User: The target is an acyl-CoA thioesterase from the Cyanobacteriota/Melainabacteria group, possibly just one domain of it.

Target: METAGYLGIQMKIKVRTYDIDSAGHVSNIVYFRWLEDLRLQLFEEHFSFEEFVDQGYTPVIAASSIEYKRAIRLFDKPVGHMYLTEIRAASIKFYGEIYVDDQLTTRATHTGVFVDSETMKPRRTPTVVIDKFRRAQEEEAKNKA

Starting minibinder: WSEEDEQKFEAIKKEAIAIAAKHGRGVVVVMRPGEEEGSVEYQVQFFPKSNETDEFLKDRDELMKKYNVTLIQQ

Here is the predicted structure of the unmutated complex.
Amino acid sequence: METAGYLGIQMKIKVRTYDIDSAGHVSNIVYFRWLEDLRLQLFEEHFSFEEFVDQGYTPVIAASSIEYKRAIRLFDKPVGHMYLTEIRAASIKFYGEIYVDDQLTTRATHTGVFVDSETMKPRRTPTVVIDKFRRAQEEEAKNKA
Amino acid sequence: WSEEDEQKFEAIKKEAIAIAAKHGRGVVVVMRPGEEEGSVEYQVQFFPKSNETDEFLKDRDELMKKYNVTLIQQ
């Protein structure tokens, strides 16, 4: 089955009435929740959370960027995409997009780090994450021109 | 948005992340339409807001002045 060669997911997003601000658009905080949902789904799709819980790792986001290119409104049907695009010894990077009617509305990046769940001190990226990303890159090189 | 607008955002992003790392803080950077049609607004927020040293505030203010970046409201 086709896998994105860079651990990714796609998810339909439902706009709720309470997501809308007084201007009739989705409020900024809602976008951050949607992006978090996408990252969580990505991890659920591609990793065993049991392995992370057993090892005491907690992922945290140290940096985010977001471009609000177009407003999203109550009856829009957004589709979100999130990908793990880079892995380093102590950090990981995500890239996300949200589309409405095939038009890009939102572009985001996130830098995550893993911390010890008890001490909250930084830890190296788990090897299972590194290995899975490496495998996905090899598969993409074969499938993508 | 123009290629120049996007390049400016990338520069802001890179410098903001460097400042955040230097001072052990998190950061969010935002690009959004400005109030005038066709204009772009750039915003930044570092966290936590507590224990802001003079050295950090100097770095933050220099970034904001260099690129005409404002703080995220809220």

Where is the site?

Model: It centres on target strand A62 to Y68, with loop residue K69, helical N28 and F32, and strand residues R107 and T109 nearby. The binder's first strand pairs with that strand through backbone hydrogen bonds, and its first helix lies alongside. All structures and binding outcomes here are computed, not measured. Each mutant is built on and compared with the reference, the best design so far.

User: Is M31R likely to strengthen binding?

Model: No, probably neutral. Arginine keeps methionine's backbone bonds to target I66 and Y68 and adds a salt bridge to target E67. Binder E6 loses its bridge to target K69, perhaps cancelling the gain.

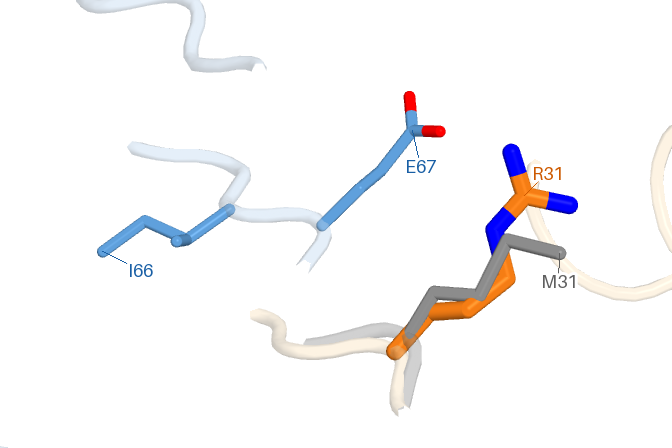
M31R beside target I66 and E67, with the old side chain gray, the new orange and target residues blue. Each close-up shows one of several predicted models, with close polar atoms joined by dashes; the text counts only contacts that most of the models share.

User: What is the predicted consequence of W1F with V27P?

Model: Decline. Phenylalanine preserves the packing on target Y68 and K69, but position 27 loses its backbone bond to target A62. Proline lacks an amide hydrogen, making it the likelier cause, though neither mutation is isolated.

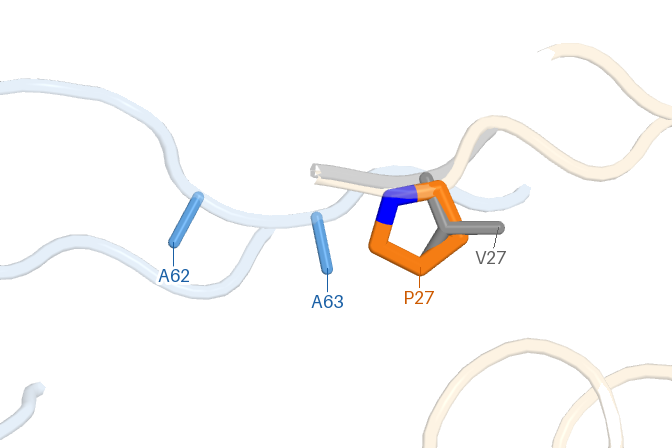
V27P beside target A62 and A63.

User: What verdict would you give I17F?

Model: Favourable; predicted binding goes up. Isoleucine on the binder's helix packs only against target A63, while phenylalanine also reaches S64. A flat ring plausibly covers these small residues better. This mutant becomes the reference.

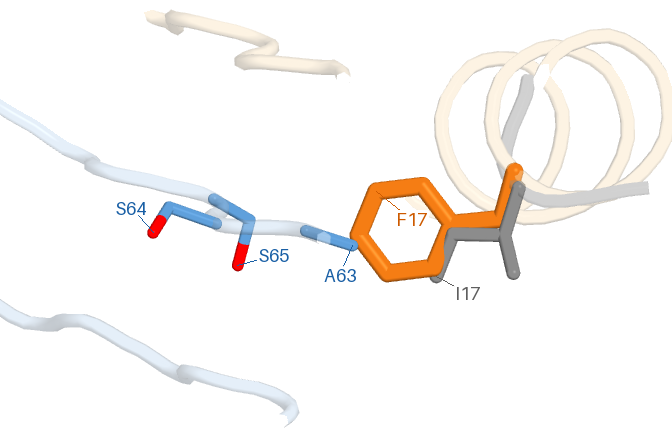
I17F beside target A63, S64 and S65.

User: How does binding shift, if at all, with F17W?

Model: It shifts downward in the prediction. Tryptophan holds target A63 but loses S64, so the larger ring may fit less well.

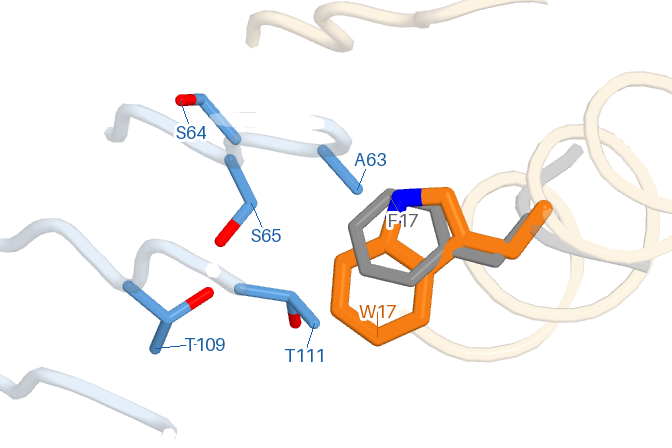
F17W beside target A63, S64, S65, T109 and T111.

User: If I introduce V30Y, does binding go down?

Model: Yes, it is predicted to drop. Valine packs on target Y68, and tyrosine adds target F32. Despite that extra contact, its bulk may crowd the paired strands.

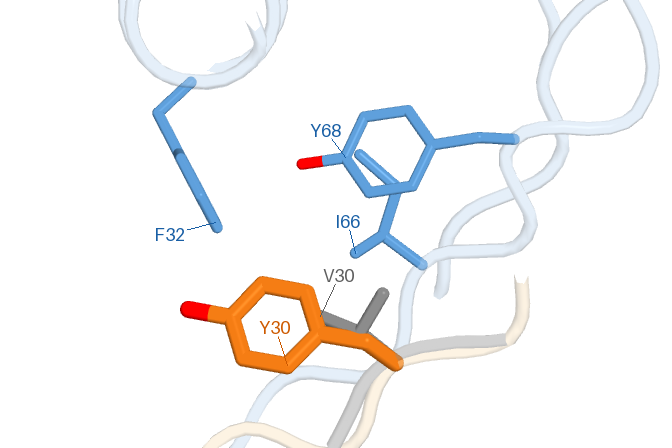
V30Y beside target F32, I66 and Y68.

User: Is M31N likely to strengthen binding?

Model: No, it probably weakens it. The backbone bonds and packing on target E67 persist, although binder W1 loses target Y68. Short, polar asparagine may suit a strand less well than methionine or arginine.

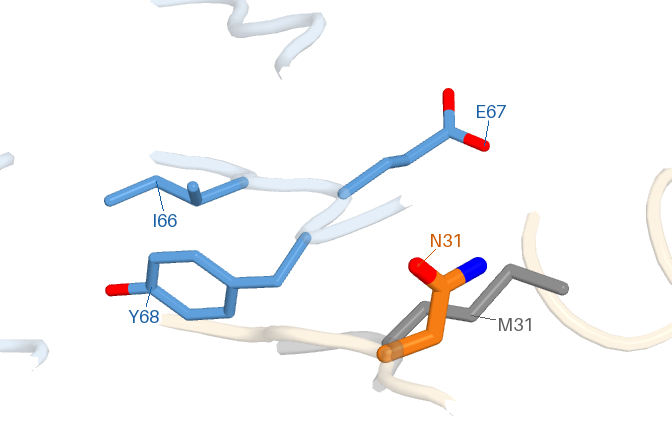
M31N beside target I66, E67 and Y68.

User: A verdict on E6Q with F17M?

Model: Decline, as modelled. Glutamine replaces a repulsion from target E67 with a hydrogen bond, but gives up the salt bridge to target K69. Methionine loses the ring's contact with target S64. Either loss could matter.

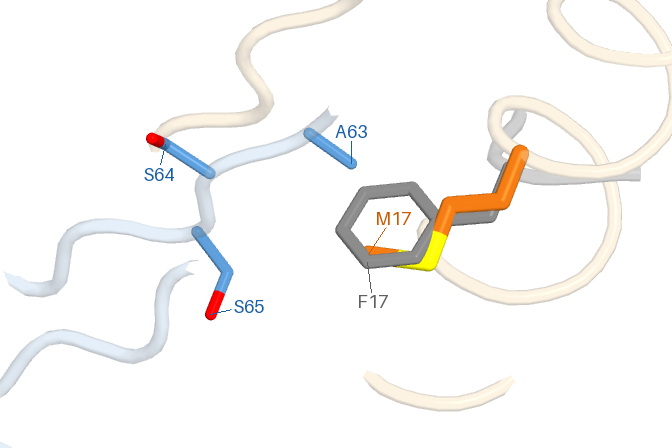
F17M beside target A63, S64 and S65.

User: Your verdict on E6R with V30E?

Model: Strongly unfavourable; predicted binding falls sharply. No reliable bound arrangement emerges, so the new contacts are unknown. Arginine might repel target K69, and glutamate would put a charge where valine meets target Y68.

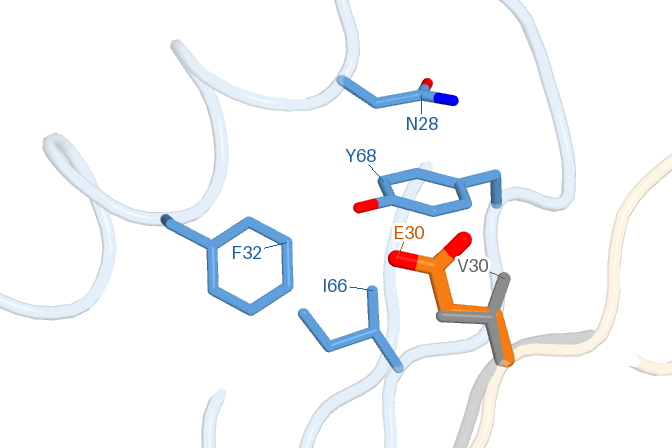
V30E laid onto the reference's pose, beside target N28, F32, I66 and Y68.

User: How does binding shift with V28Y?

Model: Downward, by prediction. Tyrosine keeps valine's packing on target F32 and adds S64, while binder V29 loses target S65. Compact, branched valine may simply suit this strand position better.

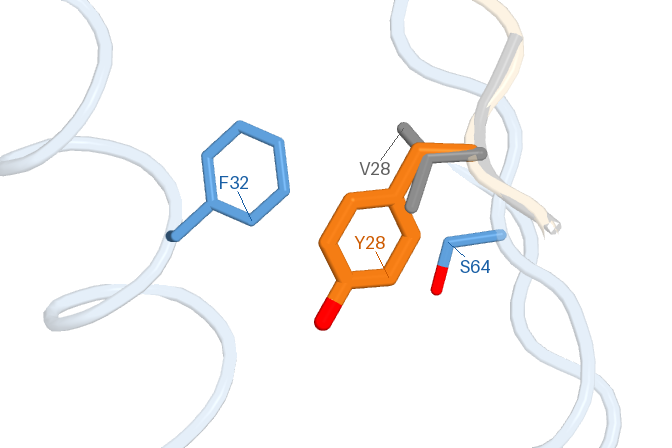
V28Y beside target F32 and S64.

User: Does binding go down with G26M?

Model: No, it is expected to hold steady. Glycine only grazes target A62, whereas methionine packs against it, apparently to little benefit. The reference still carries only I17F.

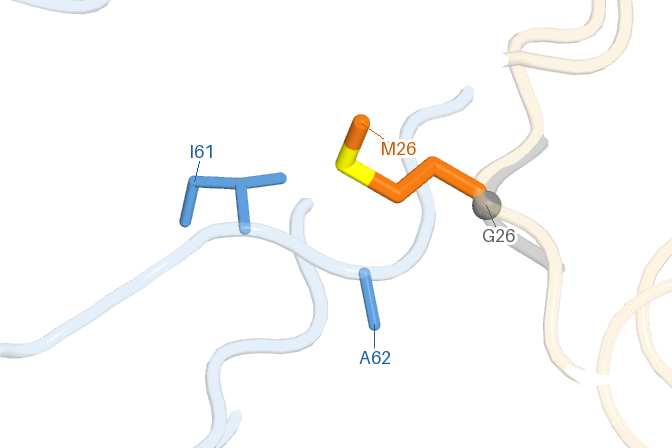
G26M beside target I61 and A62.

User: Is V29S with P33N likely to strengthen binding?

Model: No, it probably weakens it greatly, and the binder cannot be placed with confidence. In the reference, V29 makes backbone bonds to target S64 and I66, while P33 only brushes target Y68 and K69. Serine favours strands less than valine and may loosen the pairing, but losing proline's rigidity could also contribute.

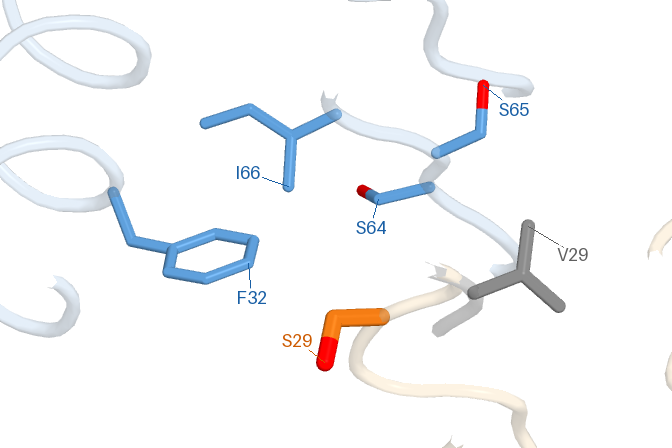
V29S beside target F32, S64, S65 and I66.

User: What about F9H with F17M?

Model: Decline, and a large one in the prediction. Histidine keeps target E67 but loses S65, and methionine again loses S64. Removing both phenyl rings plausibly undermines the helix's packing, though their shares cannot be separated.

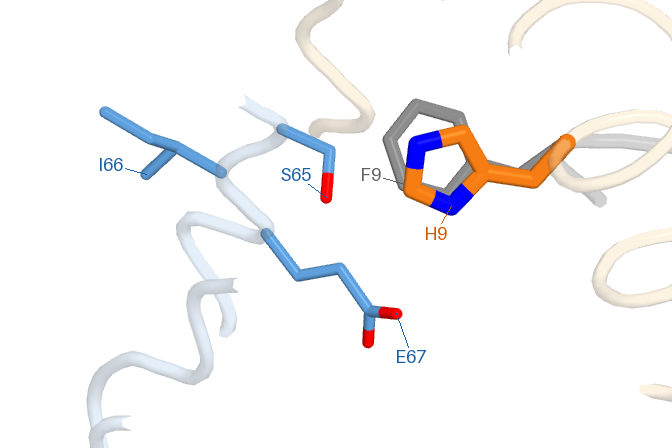
F9H beside target S65, I66 and E67.

User: What is the verdict on F17Y?

Model: Neutral; predicted binding is flat. Tyrosine keeps target A63 and loses S64, as tryptophan does, but also hydrogen-bonds to the backbone of target S65, which may compensate. The reference retains phenylalanine.

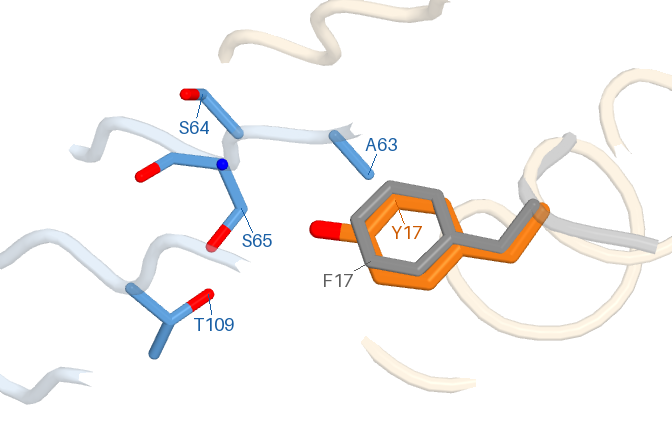
F17Y beside target A63, S64, S65 and T109.

User: How does binding shift with F9Y and F17Y together?

Model: The prediction shifts downward. Binder Y9 trades packing on target S65 for a hydrogen bond to the I66 backbone, and binder Y17 bonds to S65 while losing S64. Since F17Y alone is neutral, the cost seems to come from F9Y or the combination.

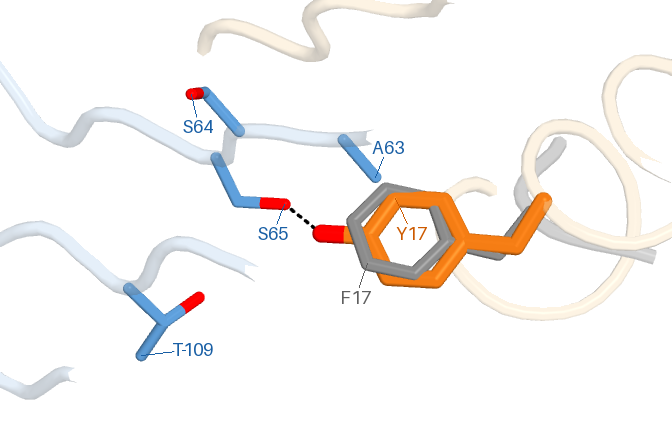
F17Y in the double mutant, beside target A63, S64, S65 and T109.

User: If I introduce W1G, does binding go down?

Model: No, it is predicted to go up. Tryptophan packs on target E67, Y68 and K69, while glycine makes no lasting contact, and binder F9 also loses target E67. The contacts don't explain the gain. W1G joins I17F in the reference.

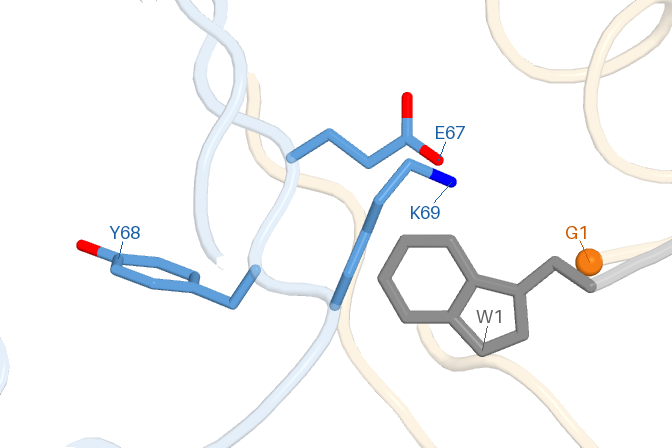
W1G beside target E67, Y68 and K69.

User: Is F9Y alone likely to strengthen binding?

Model: No, probably neutral. Tyrosine exchanges packing on target S65 for packing on E67 and a hydrogen bond to the I66 backbone. The earlier decline may therefore require both tyrosines, although the reference has since changed.

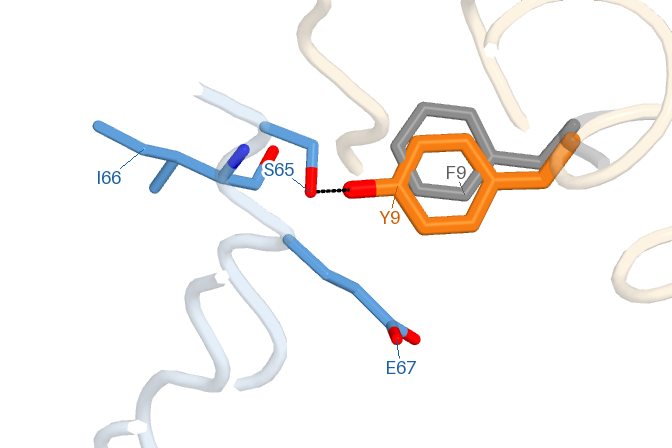
F9Y beside target S65, I66 and E67.

User: A verdict on R25F with V30A?

Model: Improvement, as predicted. Binder position 25 only skims target A62 with either side chain. Alanine gives up valine's packing on target Y68 and lightly touches I66 and Y68. A smaller residue might let the strands settle together, but no new packing explains the gain and neither mutation is isolated. Both enter the reference.

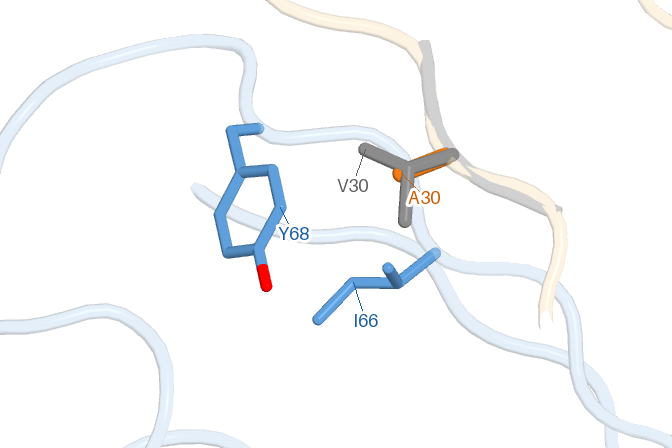
V30A beside target I66 and Y68.

User: And your verdict on V28L with R32L?

Model: Unfavourable; computed binding goes down. Binder L28 keeps target F32 and adds S64, as tyrosine does there. Binder L32 still packs on target Y68 but cannot make arginine's hydrogen bond to target N28. Either mutation could be responsible.

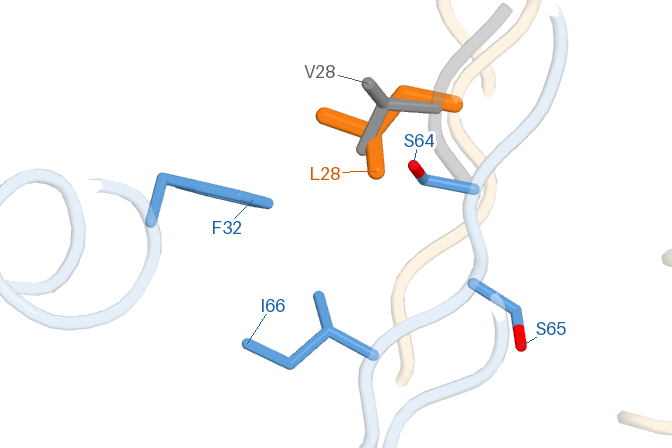
V28L beside target F32, S64, S65 and I66.

User: Which design is best overall?

Model: The one carrying W1G, I17F, R25F and V30A. It is predicted to bind far better than the start, with a confidently modelled interface.

Final binder: GSEEDEQKFEAIKKEAFAIAAKHGFGVVVAMRPGEEEGSVEYQVQFFPKSNETDEFLKDRDELMKKYNVTLIQQ

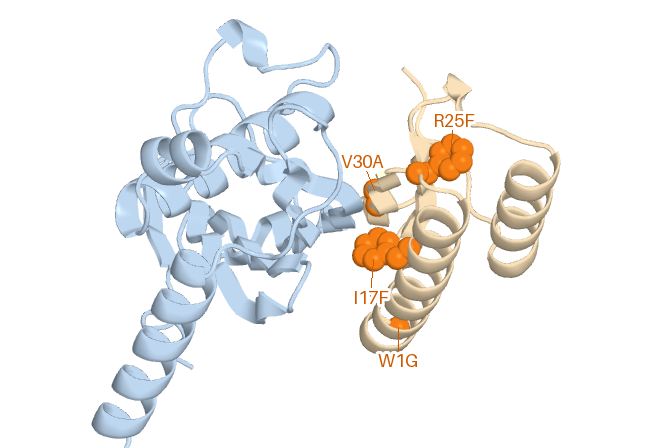
The final complex, with the target pale blue, the binder pale orange and side chains that differ from the start as orange spheres.

User: What does this target want from a binder?

Model: The predictions favour an intact partner strand, with binder V27, V29 and M31 making backbone bonds to target A62, S64, I66 and Y68. Position 31 accepts methionine or arginine, both long side chains. Binder V28 packs on target F32, and binder R32 bonds to target N28 while resting on Y68. Small alanine works at position 30, at least alongside F25.

On the binder's helix, they favour phenylalanine at 17, covering target A63 and S64, with F9 and K13 against target S65. Tyrosine is tolerated at 9 or 17 singly. Binder E6 forms salt bridges to target K69 and R107 despite lying near E67. At position 1, glycine is preferred to tryptophan.

The predictions disfavour tryptophan at 17, tyrosine at 28 or 30, and asparagine at 31, even where a contact is added. Proline at 27, serine at 29, glutamate at 30, histidine at 9, methionine at 17, leucine at 28 or 32 and replacing E6 also warrant caution, though they appear only in double mutants.